Scientist: The target is an HTH iclR-type domain-containing protein from Thermococci, possibly just one domain of it: MKNVKVLEALGDGPKTIEEIAEKTGVPAMEVRRYLLRFVEQGKVESYQKDGKLYWKLKEKDELEEEFKYV

The starting binder is a nanobody, numbered sequentially rather than by an antibody scheme: QVQLQESGGGLVQPGGSLRLSCAASGFTFSLFAMSWVRQAPGEGREWVSYISPIKGTTYYARSVKGRFTIARDNVKNTLYLLMDSLKSDDTAVYYCARHRYFNFSFDNIDHWGQGTQVTVSS

The two are predicted to dock like this:
Amino acid sequence: MKNVKVLEALGDGPKTIEEIAEKTGVPAMEVRRYLLRFVEQGKVESYQKDGKLYWKLKEKDELEEEFKYV
Amino acid sequence: QVQLQESGGGLVQPGGSLRLSCAASGFTFSLFAMSWVRQAPGEGREWVSYISPIKGTTYYARSVKGRFTIARDNVKNTLYLLMDSLKSDDTAVYYCARHRYFNFSFDNIDHWGQGTQVTVSS
Repeated sequence: MKNVKVLEALGDGPKTIEEIAEKTGVPAMEVRRYLLRFVEQGKVESYQKDGKLYWKLKEKDELEEEFKYV
Repeated sequence: QVQLQESGGGLVQPGGSLRLSCAASGFTFSLFAMSWVRQAPGEGREWVSYISPIKGTTYYARSVKGRFTIARDNVKNTLYLLMDSLKSDDTAVYYCARHRYFNFSFDNIDHWGQGTQVTVSS
């Protein structure tokens, strides 16, 4: 539930931990733990901008050519 | 403990329609990207469609684009495939598949359902 809310908060664009915490009501320390697990699972990534750490969904647009046959 | 159970397959005439369902349990469905994959007799598995968990972004194989619609219901933990304008070439066992990562590689599918048979008979 809380982990789903944290991931869903990134649906409309990158955010800092503080922005996610405010949007979801999940404490920032818990948000950080969920994000690190999502990194391990290949669901999110982070980057630095203007001295702040942002988190974003890891989604790709090129599926069809890779999935022709198993 | 992950379980994927497909249903809704059957025998249908060319030009007909079917709705496939996949009931998911044993994991948090709304966190995972999902696919439909089909296998015709004597053939390898062919990817059919994909849906992302958060944005709901969908992709389709060229052979089914415009005829098939993938959908998900994260409240009911159910994946759907709406198949219209069915052709004999669509005859296959259809599998529900869970992706471990959001990456769109077959290598990241970690769970498969048992499959449901779709037969399009002229």

Where does it sit?

Colleague: Against helices bearing target V4, L7, F38 and F67, the loop around K43, and the stretch from L57 to L63. All structures and binding effects here are computed, with nothing measured.

Scientist: In the binder's CDR2, Y59 rests on target L63 and hydrogen-bonds to K60's backbone. Does Y59W outperform the start?

Colleague: Yes, it is predicted to, and it becomes the baseline. W59 touches target L63 and E65 and hydrogen-bonds to E64's backbone. Binder K55 and T57 gain bonds to the backbones of target E59 and K60, respectively, and binder W47 reaches target K68. The broader ring may seat CDR2 better.

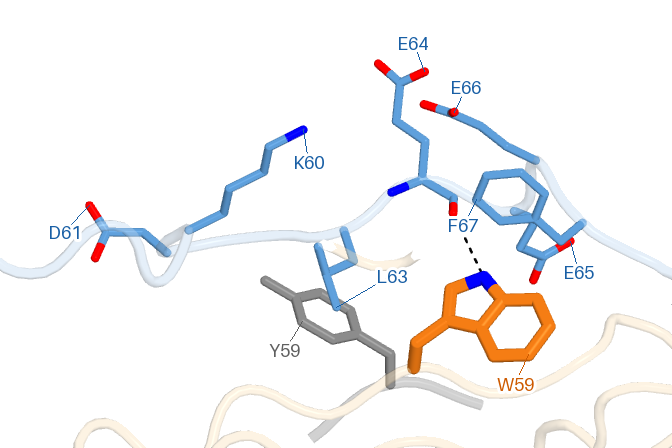
Y59W near target K60 and L63 to F67, with the old side chain gray, the new one orange and target residues blue. Here and below, any dashes link polar atoms that lie close in one sampled model; the text follows the consensus of the predictions, so the two can differ.

Scientist: CDR2's S52 touches and hydrogen-bonds to target E59. Which way does S52R move binding?

Colleague: Sharply downward in the prediction. No reliable pose emerges. Arginine could in principle pair with glutamate, but may be too large here.

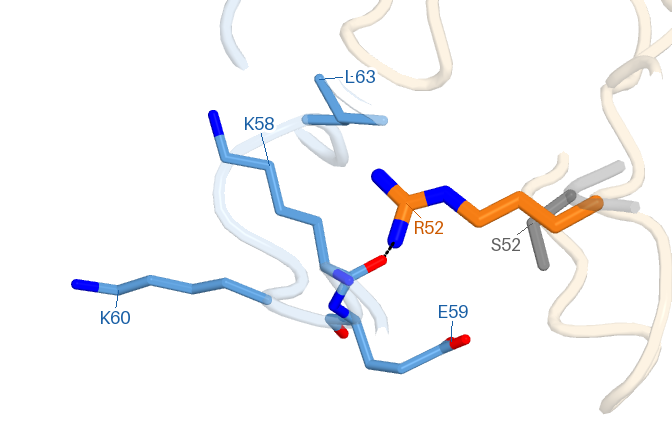
S52R beside target K58, E59, K60 and L63.

Scientist: S52G/F104L replaces that serine on target E59 and a CDR3 phenylalanine on target F67. Is it predicted to bind more strongly?

Colleague: Yes, much more strongly, and both replacements enter the baseline. L104 keeps the F67 contact, G52 only grazes E59, and binder G56's backbone gains a hydrogen bond to E59. Binder P53 and I54 stop packing against E59, and W47 leaves target K68. Glycine may let the loop settle differently, but neither replacement can take the credit alone.

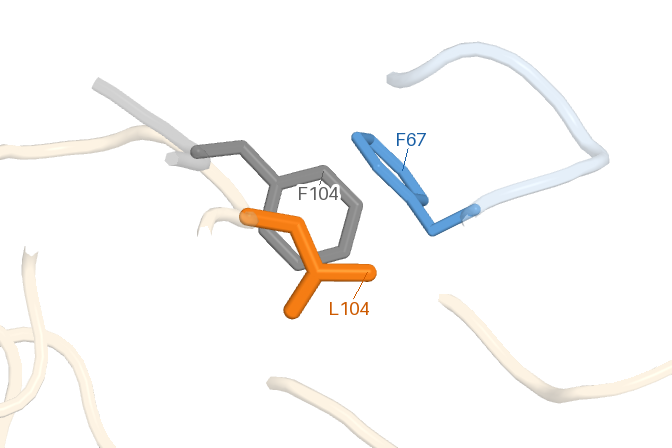
F104L beside target F67.

Scientist: CDR2's K55 touches target L57, hydrogen-bonds to E59 and forms a salt bridge with D61. CDR3's F102 lies against target K43, K58 and E59. Is K55S/F102N a help, a hindrance or neither?

Colleague: A major predicted hindrance, leaving no trustworthy placement. Serine probably cannot reach D61, and asparagine offers little packing surface, though their effects cannot be separated.

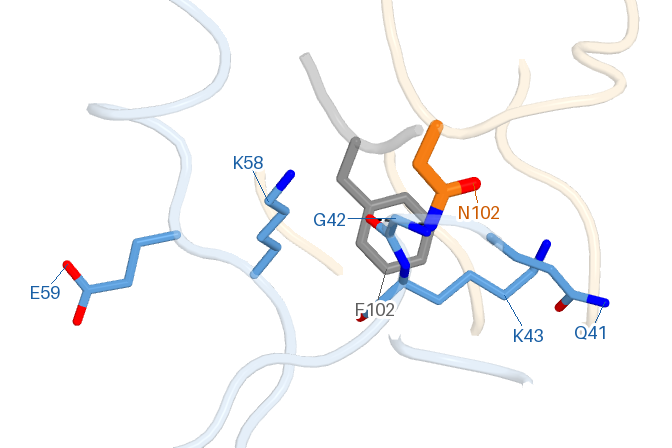
F102N among target Q41, G42, K43, K58 and E59.

Scientist: F102H changes only that ring against target K43, K58 and E59. Before I order it, does it hurt?

Colleague: Yes, predicted binding suffers badly, and the pose is uncertain. A smaller, more polar ring may cover the hydrocarbon portions of those side chains poorly.

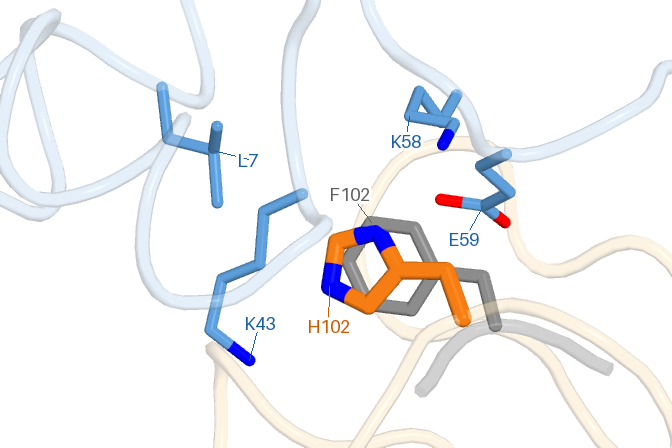
F102H laid onto the earlier design's pose, near target L7, K43, K58 and E59.

Scientist: CDR1's F32 just brushes target K43. Does F32Y outperform the baseline?

Colleague: No, they are predicted to perform alike, so phenylalanine stays. Tyrosine also only brushes K43, and its hydroxyl apparently adds little.

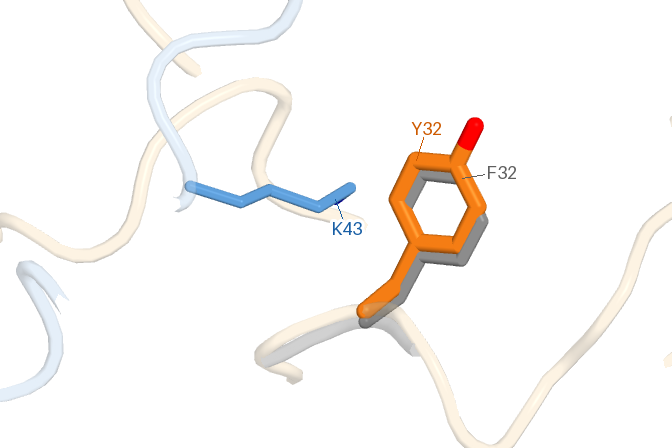
F32Y beside target K43.

Scientist: F32D/F106M changes that ring near target K43, plus CDR3's F106, which rests on target Y69 and V70. Which direction does binding take?

Colleague: Steeply downward, as modelled, with no dependable pose. Losing an aromatic ring could disturb loop support or target packing, but either replacement might be responsible.

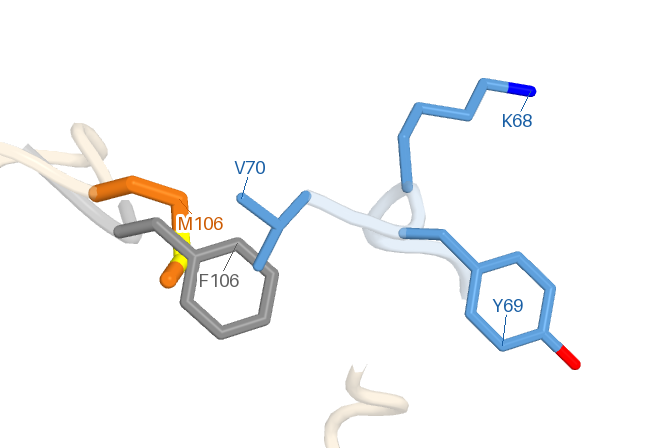
F106M laid onto the earlier design's pose, beside target K68, Y69 and V70.

Scientist: Binder G52 hardly meets target E59. Is G52K predicted to bind more strongly?

Colleague: No, far more weakly, and its placement is unresolved. As with arginine, bulk seems to outweigh a complementary charge.

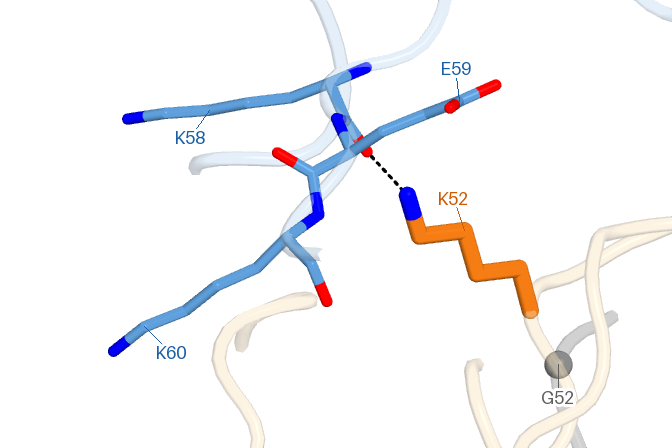
G52K near target K58, E59 and K60.

Scientist: CDR3's Y101 leans on target Q41 and G42. What is your verdict on Y101N?

Colleague: A predicted help, and it joins the baseline. N101 keeps only the G42 contact. A compact polar side chain may suit this turn, though the contacts alone do not explain the gain.

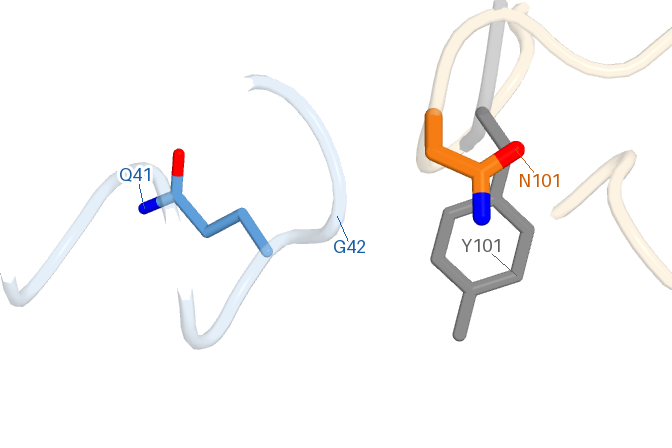
Y101N beside target Q41 and G42.

Scientist: Binder F102 now touches target K43, L57, K58 and E59. Would ordering F102E cost me binding?

Colleague: Yes, a great deal, by the prediction. E102 forms a salt bridge with K43 and touches E59, but leaves L57 and K58. Binder N101 loses target G42, while L104 gains target L63. The charge pair apparently cannot replace broad nonpolar packing.

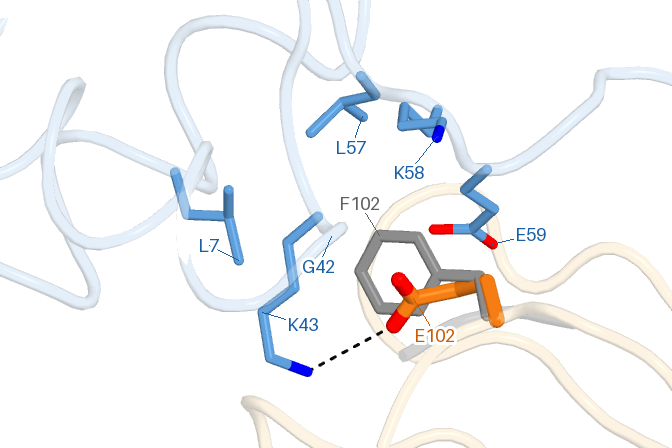
F102E among target L7, G42, K43, L57, K58 and E59.

Scientist: CDR1's T28 skims target M1 and V4. Does T28V outperform the baseline?

Colleague: No, computed binding is similar, so threonine remains. Valine rests against M1, but this contact at the chain's end seems to matter little.

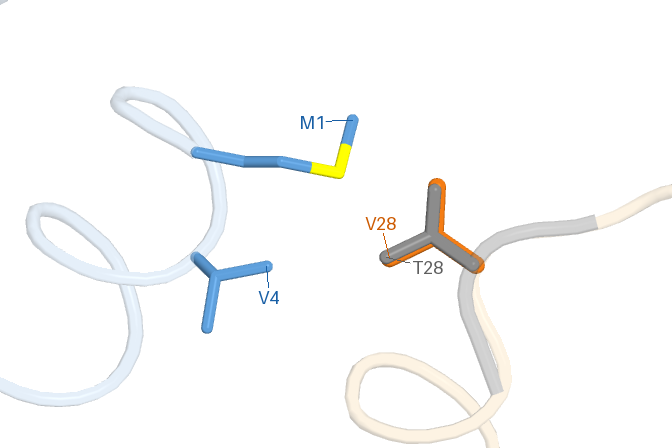
T28V near target M1 and V4.

Scientist: Binder N101 sits against target G42. Which way does N101G shift binding?

Colleague: Downward: predicted binding deteriorates. G101 only grazes target Q41, G42 and K43. Binder L31's backbone loses its hydrogen bond to K43 while R100's gains one, and F102 gains packing on target L7 and a backbone bond to G42. Despite those additions, glycine may leave CDR3 too flexible.

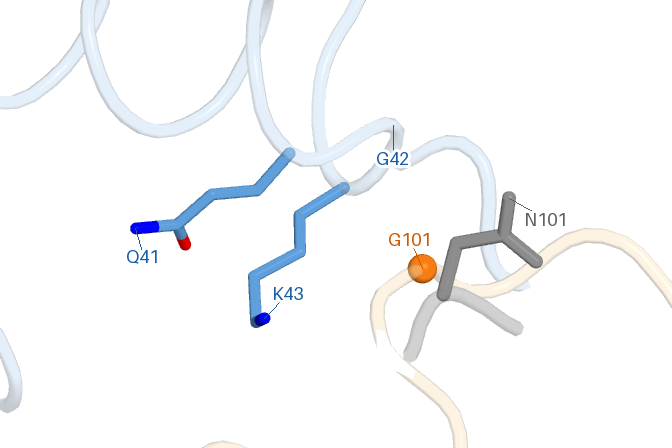
N101G beside target Q41, G42 and K43.

Scientist: CDR1's S30 makes only glancing contact with target V4. Is S30D expected to bind more strongly?

Colleague: No, much more weakly, with no convincing pose. Repulsion from nearby target E8 is plausible, but the contacts do not establish it.

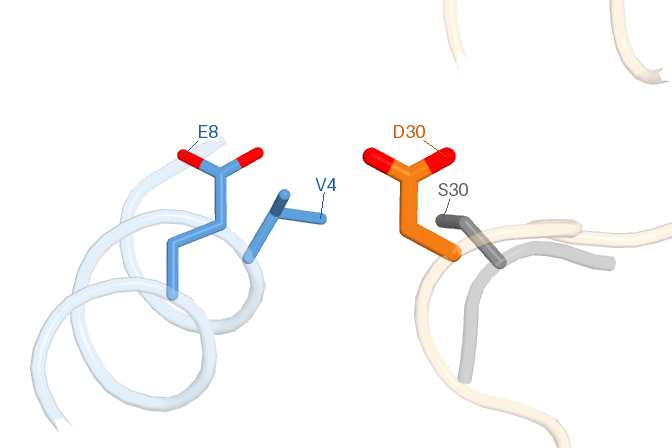
S30D near target V4 and E8.

Scientist: CDR1's L31 nestles against target V4, L7 and F38, with its backbone bonded to K43, and binder N101 touches target G42. Does L31G/N101R help or hinder?

Colleague: It is predicted to hinder greatly, and no pose is secure. Stripping leucine from that hydrophobic patch is a likely cost, although arginine may contribute too.

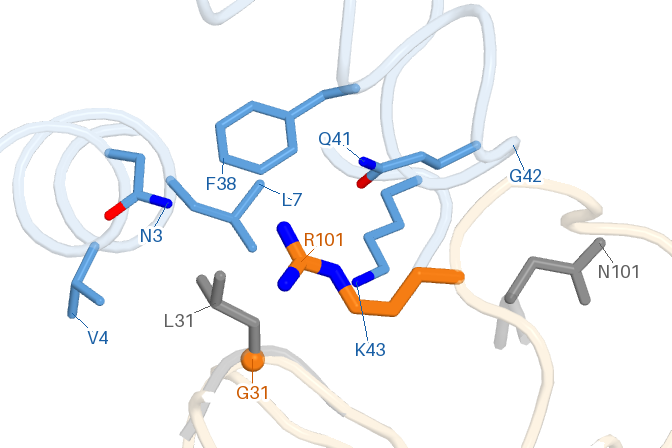
L31G/N101R laid onto the earlier design's pose, near target V4, L7, F38 and Q41 to K43.

Scientist: G52E puts an acid where the binder's glycine grazes target E59. Before it goes on the order sheet, does it hurt?

Colleague: Yes, modelled binding suffers severely, without a reliable pose. E59 might repel it, but arginine and lysine also fare badly, suggesting crowding as the shared problem.

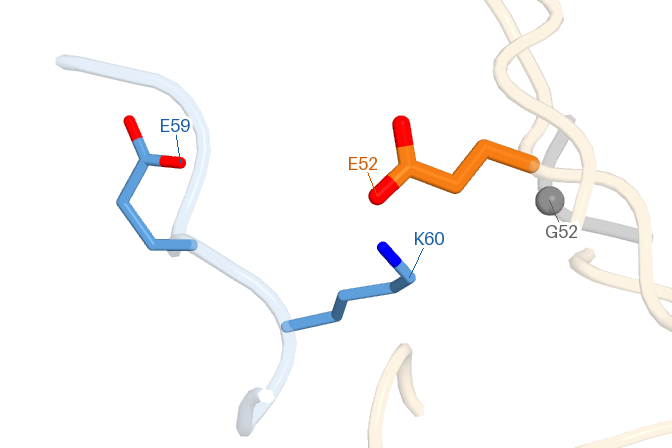
G52E beside target E59 and K60.

Scientist: T28S trims the binder threonine that skims target M1 and V4. Does it outperform the baseline?

Colleague: No, their predicted binding is alike, and the baseline stands. Serine makes no persistent target contact, consistent with a peripheral position.

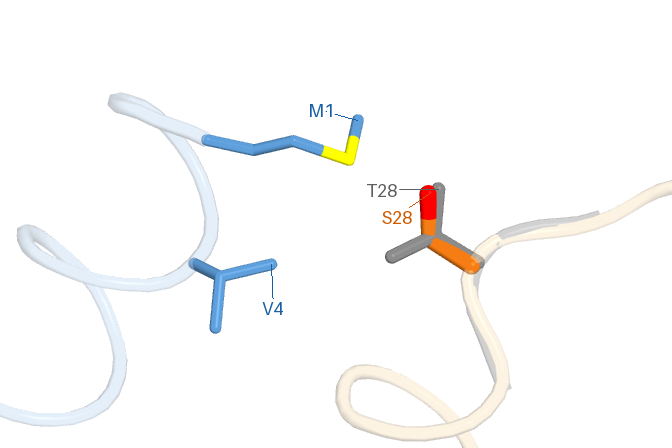
T28S near target M1 and V4.

Scientist: Which design ranks highest overall?

Colleague: S52G/Y59W/Y101N/F104L, predicted to bind far better than the start, with a confidently modelled interface: QVQLQESGGGLVQPGGSLRLSCAASGFTFSLFAMSWVRQAPGEGREWVSYIGPIKGTTWYARSVKGRFTIARDNVKNTLYLLMDSLKSDDTAVYYCARHRNFNLSFDNIDHWGQGTQVTVSS

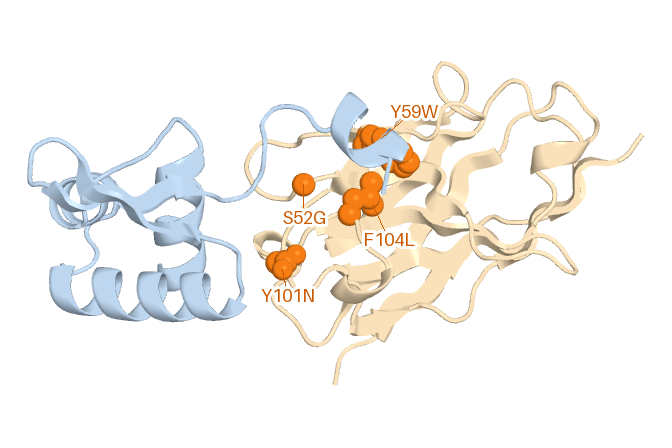
The whole final complex, with the target pale blue, the binder pale orange and side chains differing from the start as orange spheres.

Scientist: So what does this target want from a binder?

Colleague: The predictions favor nonpolar packing from all three loops: binder L31 on target V4, L7 and F38, I54 on L7 and L57, W59 on L63 and F67, L104 on F67, and F102 across K43 and L57 to E59. They also favor a CDR2 with glycine at 52, backbone hydrogen bonds from residues 54 to 57 to target E59, and K55 paired with target D61. At binder 101, asparagine ranks above tyrosine and glycine, while conservative replacements at 28 and 32 change little. They argue against long, charged side chains at 52, aspartate at 30 and polar replacements for F102, even one that gains a salt bridge.